User: What surface does this minibinder cover on its target, a fibronectin type-III domain of human anosmin-1?

Target: APANLRLANSTVNSDGSVTVTIVWDLPEEPDIPVHHYKVFWSWMVSSKSLVPTKKKRRKTTDGFQNSVILEKLQPDCDYVVELQAITYWGQTRLKSAKVSLHFTSTHAT

Starting binder: SNAGPYSAAELAELDAIDNRFNDLIEKEPDQYQKLGDEGIEAMDKAEDEAKSAEEARKRFEEIIAEYERKIEEAKRANQ

Here is the predicted structure of the unmutated complex.
């Protein structure tokens, strides 16, 4: 499984959206190289008159990466990011446990 | 033999489809976002079940097409 999943940077764009950089540590000596990572992020959106609505997105990044940039996040919102490594051992697809990071996106400072 | 893994080009194609779907979902008002969430979960399951990158790609496109039909149906019901 990926280790030390963390928020590295958070930037507010001119349109008010937030861009974040999520990083993790690569294994020092992996038995099998990671082929790619699945990245999910999810958050809740409240309307004043309705039950909160869950939103979710996914992204894929190649196994050489130890970071990913997520775009179009809402400011001042609690996010859950999930990361899962996908490895192939011959024809067998192996999936790591998902690791998660919880953070609140920042607004302009 | 080297069976089953995605090539770099195939991974890039799948990522591009992911990006396209995220953009499609983002365009819709909050009242339709549950359909997008269901589509994202379907794509995750389809990737896990696919035997090849081509199968995953085909399933992703089918999921997006179904999403688009559901969105249009929902919008017609609101007219």
């Amino acid at each position: 499984a990926p280790a030390n999943l963390r928020l590295a940077n958070s930037t507010v764009n001119s349109d008010g959206s937030v861009t974040v950089t999520i990083v993790w540590d690569l294994p020092e000596e992996p038995d099998i190289p990671v082929h790619h990572y699945k990245v999910f992020w999810s958050w809740m959106v409240s309307s004043k008159s309705l039950v909160p609505t869950k939103k979710k997105r996914r992204k894929t990044t190649d196994g050489f990466q130890n970071s990913v940039i997520l775009e179009k996040l809402q400011p001042d919102c609690d996010y859950v990011v999930e990361l899962q490594a996908i490895t192939y051992w011959g024809q067998t697809r192996l999936k790591s446990a998902k690791v998660s990071l919880h953070f609140t996106s920042t607004h302009a400072t | 033999s080297n069976a089953g893994p995605y090539s770099a080009a195939e991974l890039a194609e799948l990522d591009a489809i992911d990006n396209r779907f995220n953009d499609l979902i983002e365009k819709e008002p909050d009242q339709y976002q549950k359909l997008g969430d269901e589509g994202i979960e379907a794509m995750d399951k389809a990737e896990d079940e696919a035997k090849s990158a081509e199968e995953a790609r085909k399933r992703f496109e089918e999921i997006i097409a179904e999403y688009e039909r559901k969105i249009e149906e929902a919008k017609r019901a609101n007219q």

Advisor: Mostly strands rich in lysine and arginine. The binder's first two helices lie along the target's K55 to T60 stretch and reach H35, H36, K38 and R93. Every structure and outcome here is computed, and none comes from measurement.

User: Up, down or flat: how does A3Q+D18N+N19E affect binding?

Advisor: Up, by prediction, so this variant becomes the incumbent. In helix 1, N18 trades a salt bridge with target R58 and a hydrogen bond to T60 for hydrogen bonds to R58's side chain and backbone. E19 takes over the salt bridge to target K59 from binder D15. In the opening loop, Q3's backbone bonds to target H35. No change can be credited alone.

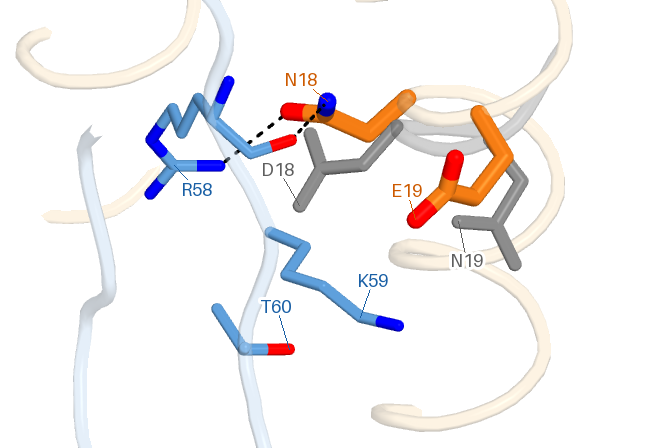
D18N and N19E beside target R58, K59 and T60, with old side chains gray, new ones orange and target residues blue. Here and below, any dashes link polar atoms that lie close in one sampled model; the discussion ignores those that don't recur across predictions.

User: With Y6N+E19K+E41M added, would the binder hold on more firmly?

Advisor: No, less firmly, as modelled. K19 loses the salt bridge to target K59, and a positive charge probably suits that neighbor poorly. Binder N18 also loses its bond to the target's R58 backbone. N6 keeps its backbone bond to target H35, and position 41 stays marginal.

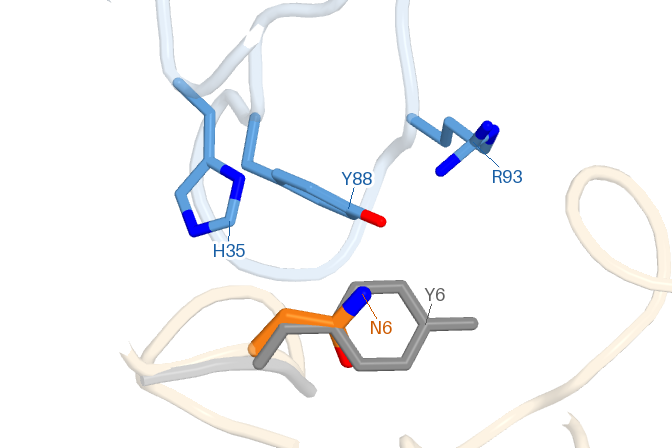
Y6N with target H35, Y88 and R93.

User: Describe how N22Y+I25G+E47Q binds compared with the incumbent.

Advisor: It is predicted to bind more weakly. Y22 preserves the contacts with target R57 and R58, but G25 has no side chain to rest against R57. In helix 2, neutral Q47 replaces salt bridges to target R58 and R93 with a hydrogen bond to R58. Either loss could matter.

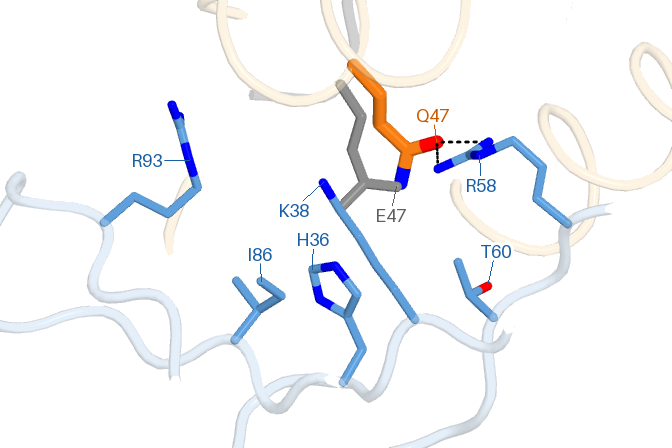
E47Q with target H36, K38, R58, T60, I86 and R93.

User: In what direction, if any, would P5Y+Y6L+N18E move binding?

Advisor: Sharply downward, in the prediction. Y5 and L6 maintain the loop's contacts with target Y88 and H35. E18 gains a salt bridge to target R58 but gives up the bond to its backbone, and binder E19 loses its bridge to target K59. Charge pairing at 18 may be a poor substitute for asparagine's hydrogen bonds.

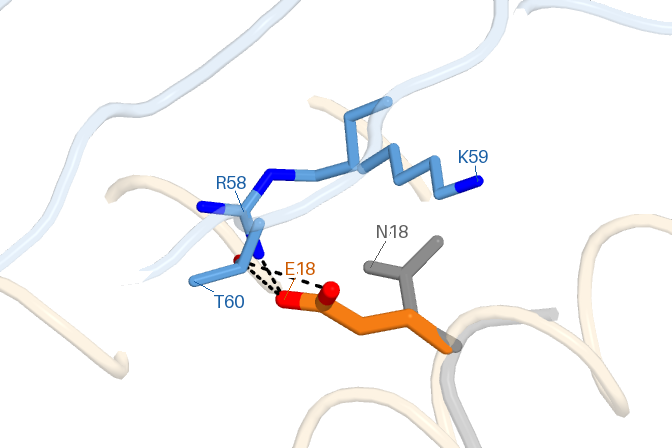
N18E with target R58, K59 and T60.

User: Is D15N+Q33V up, down or flat?

Advisor: Up, as computed, making this the incumbent. N15 keeps the hydrogen bonds to target T60 and fits against it more closely, while binder E19 settles against target K59. In helix 2, V33 touches target T53 and K55 as glutamine does. These modest differences don't reveal which change helps.

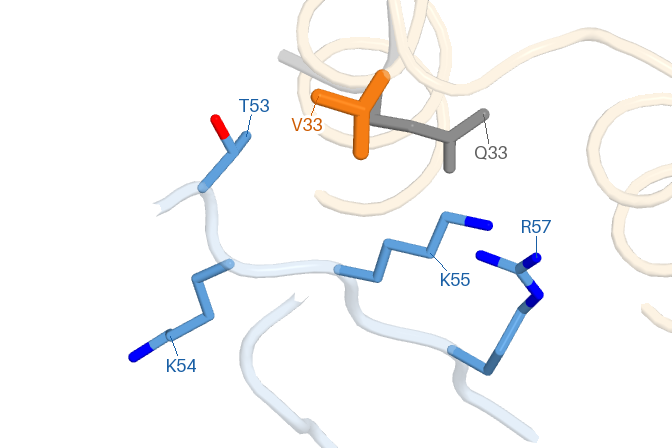
Q33V with target T53, K54, K55 and R57.

User: Would N18D+I40K give a firmer hold?

Advisor: No, the predicted hold is far weaker. In helix 2, I40 lies across target K56, R57 and R58, whereas K40 retains only R58 and brings positive charge to a positive patch. D18 swaps its hydrogen bonds to R58 for a salt bridge, and binder N22 also loses its bond to that backbone.

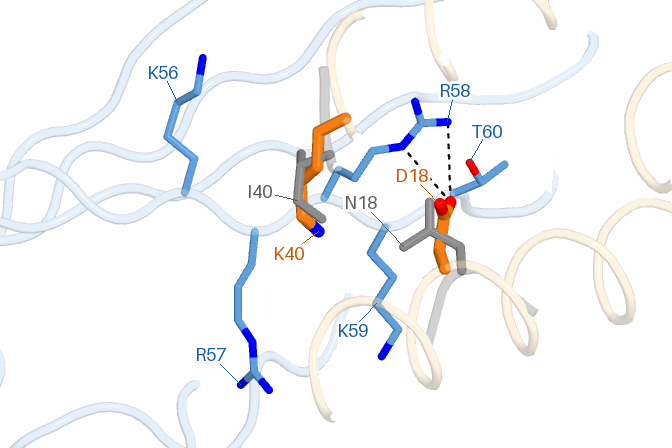
I40K and N18D with target K56, R57, R58, K59 and T60.

User: How does N18S+E26M compare with the incumbent?

Advisor: It binds more weakly in the model. S18 still bonds to the backbone of target R58 but loses its side chain, perhaps being too short. In helix 1, M26 touches target R57 but cannot form glutamate's salt bridge.

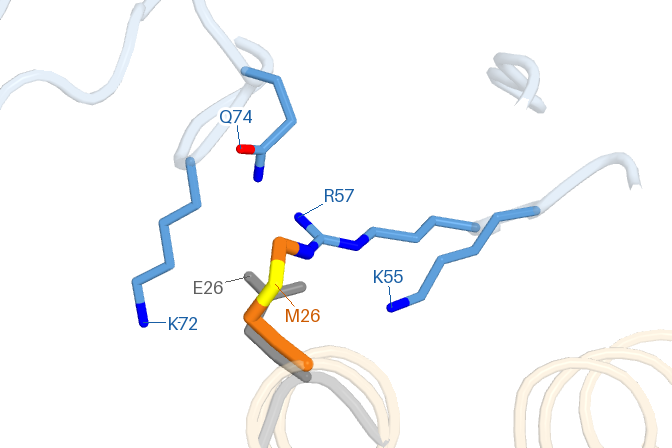
E26M with target K55, R57, K72 and Q74.

User: Which way, if any, would N18D+N22I move binding?

Advisor: Steeply downward, by prediction. Both asparagines hydrogen-bond to the backbone of target R58, and neither replacement does, although D18 forms a salt bridge with R58 and I22 still touches R57. This suggests that the exposed strand backbone needs polar partners.

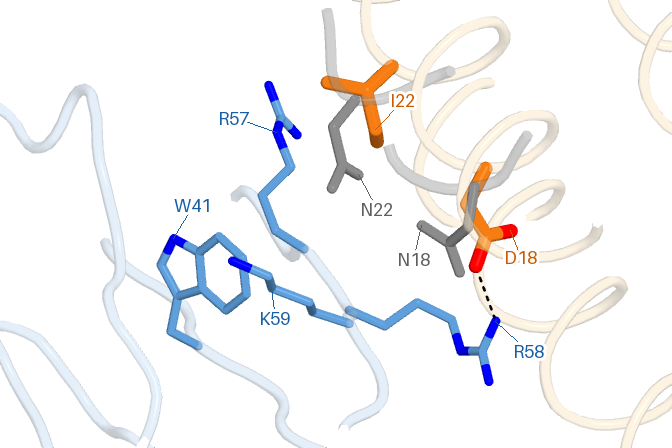
N18D and N22I with target W41, R57, R58 and K59.

User: Up, down or flat for N15W+M43D?

Advisor: Far down, as predicted, and the complex cannot be modelled reliably, so the new contacts are unknown. Tryptophan may be too bulky where N15 meets target T60. But M43, in helix 2, only grazes target R58, and its replacement could also disturb the binder's fold.

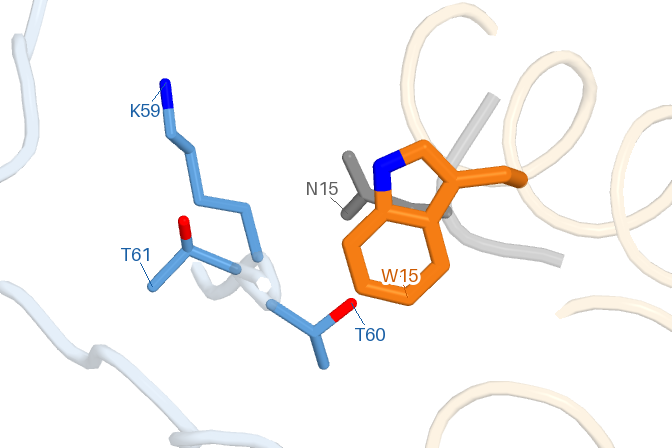
N15W with target K59, T60 and T61, with the variant laid onto the earlier design's pose.

User: Would the binder grip more firmly with N15D+N18E?

Advisor: No, much less firmly, as computed. D15 and E18 form salt bridges with target K59 and R58, but the bond from 18 to R58's backbone disappears, and binder E19 and D44 lose close contact with K59 and R58 respectively. Extra salt bridges are apparently not enough, even on this basic surface.

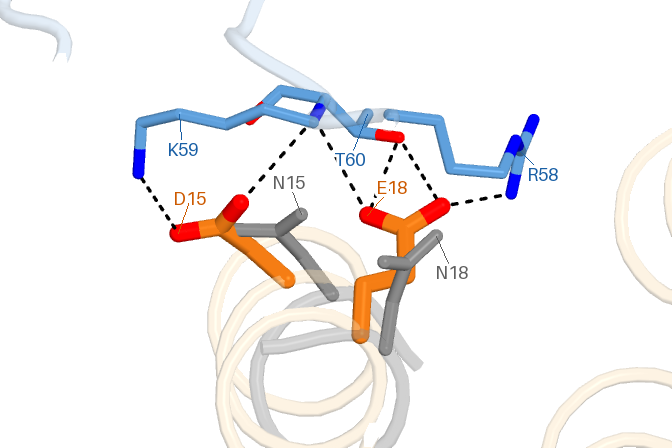
N18E and N15D with target R58, K59 and T60.

User: Describe N2Y+N15G+D44Q against the incumbent.

Advisor: Its predicted binding is far weaker. G15 abandons target T60, and glycine may also loosen helix 1. In helix 2, Q44 stays against target K38 and F40 but lacks aspartate's salt bridges to K38 and R58. Position 2 makes no lasting contact either way.

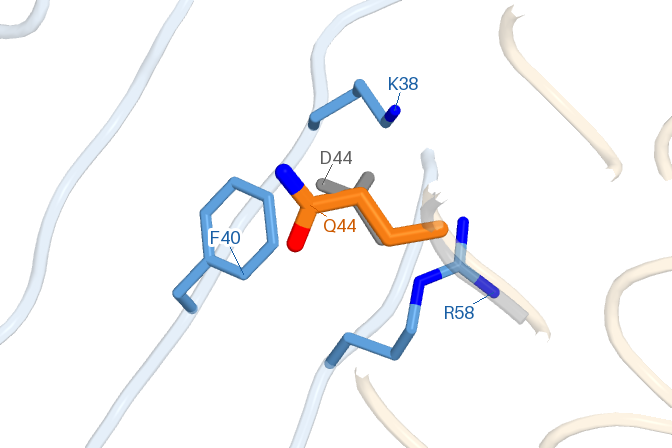
D44Q with target K38, F40 and R58.

User: In what direction, if any, does N18D+E26D take binding?

Advisor: Downward, in the model. D26 keeps the salt bridge to target R57, so suspicion falls on D18. It again exchanges hydrogen bonds to target R58 for a salt bridge, while nearby binder N15 loses part of its hold on target T60.

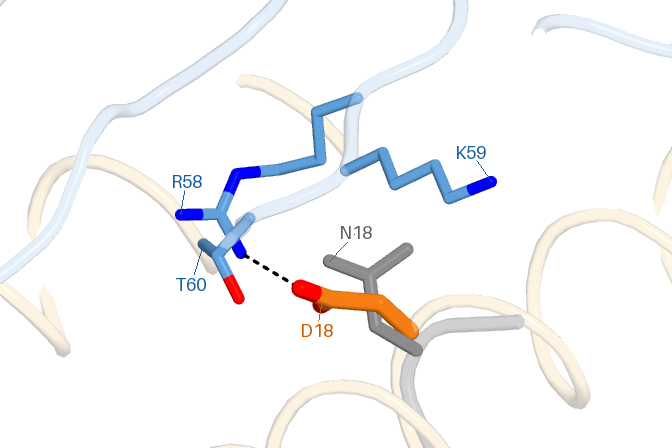
N18D with target R58, K59 and T60.

User: Is E26K+V33G+F60V up, down or flat?

Advisor: Down by a large predicted margin. K26 forfeits the bridge to target R57 and sits near the like charge of target K72. G33 loses target T53 and K55. The binder's F60, in helix 3, hardly reaches the target, so any cost of shrinking it may lie within the fold.

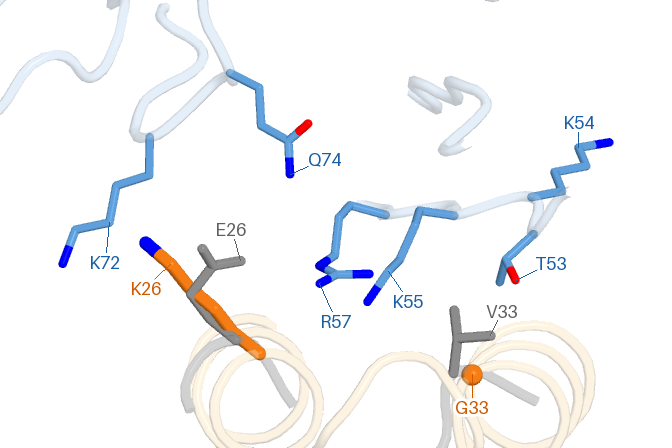
E26K and V33G with target T53, K54, K55, R57, K72 and Q74.

User: Would Y6F+V33S hold the target more firmly?

Advisor: No, about as firmly as before, by prediction, and the incumbent stays. F6 keeps the bond to target H35, which uses the binder's backbone and needs no hydroxyl. S33 loses target T53 but still touches K55, suggesting that valine is not essential.

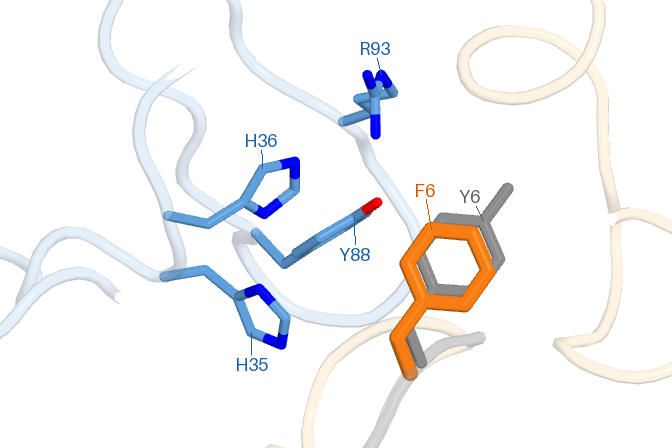
Y6F with target H35, H36, Y88 and R93.

User: How does Y6A+L11F+E47D bind relative to the incumbent?

Advisor: Far more weakly, as modelled. A6 loses target H35, while F11, in helix 1, spreads from target H36 onto H35 and T60 through D62. The shorter D47 retains the bridges to target R58 and R93 but not the hydrogen bond to H36. With gains alongside losses, the contacts don't clearly explain so large a drop.

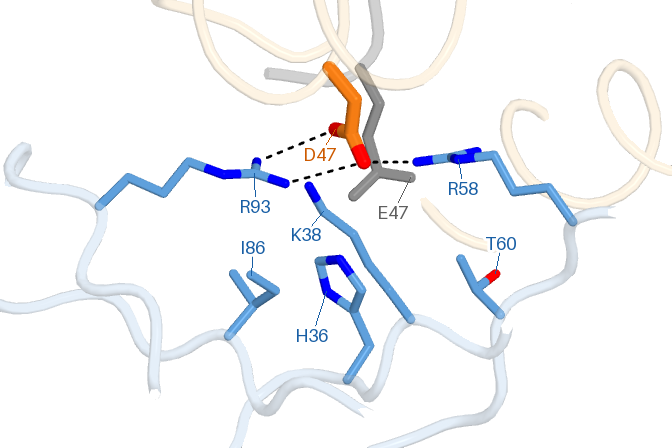
E47D with target H36, K38, R58, T60, I86 and R93.

User: Where, if anywhere, would E19R+E41S+E47Y move binding?

Advisor: Far downward, as computed. Y47 touches target T60 in place of glutamate's links to H36, R58 and R93. R19 loses target K59, as lysine does, plausibly through repulsion. S41 gives up only a glancing contact with target K56.

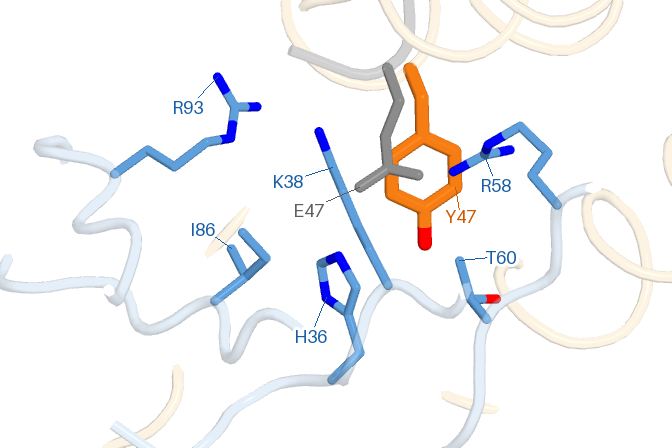
E47Y with target H36, K38, R58, T60, I86 and R93.

User: Up, down or flat for N15A+E47R?

Advisor: Down, and heavily so in the prediction. A15 loses the hydrogen bonds to target T60. R47 still bonds to target H36, but loses both salt bridges and puts a positive charge beside target R58. Both changes plausibly contribute.

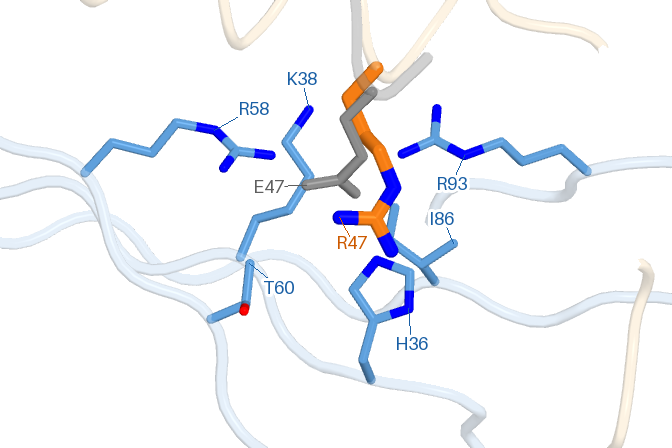
E47R with target H36, K38, R58, T60, I86 and R93.

User: Which design comes out best overall?

Advisor: The incumbent, carrying A3Q+D15N+D18N+N19E+Q33V. It is predicted to bind better than the start, with a confidently modelled interface.

Final binder: SNQGPYSAAELAELNAINERFNDLIEKEPDQYVKLGDEGIEAMDKAEDEAKSAEEARKRFEEIIAEYERKIEEAKRANQ

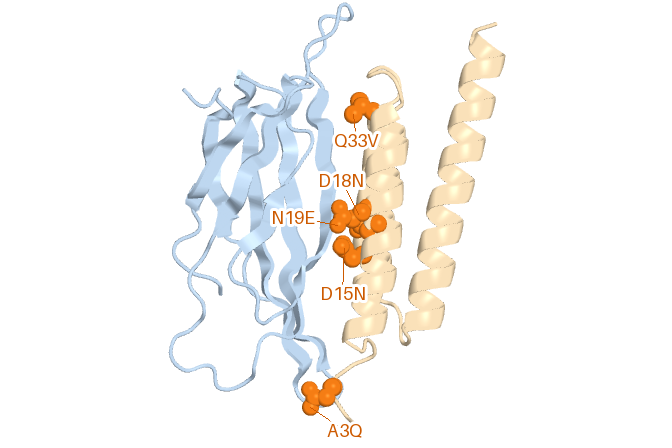
The final complex, with the target pale blue, the binder pale orange and side chains that differ from the start as orange spheres.

User: What does this target want from a binder?

Advisor: The predictions favor neutral hydrogen bonding along the target's R58 to T60 strand, with acids around it, though every variant combines changes and single-position preferences are inferences. Asparagines at binder positions 15, 18 and 22 engage that strand, including its backbone. Among the acids, binder E19 meets target K59, E26 meets R57, D44 meets K38 and R58, and E47 reaches H36, R58 and R93. Binder I25 and I40 supply nonpolar contact along target K56 to R58, while positions 6 and 33 appear to tolerate some substitution.

The predictions argue against positive charges at binder positions 19, 26, 40 and 47, against replacing E47 even with aspartate, and against stripping side chains from 15 or 25. They also disfavor an acid at 18, despite its salt bridge to target R58.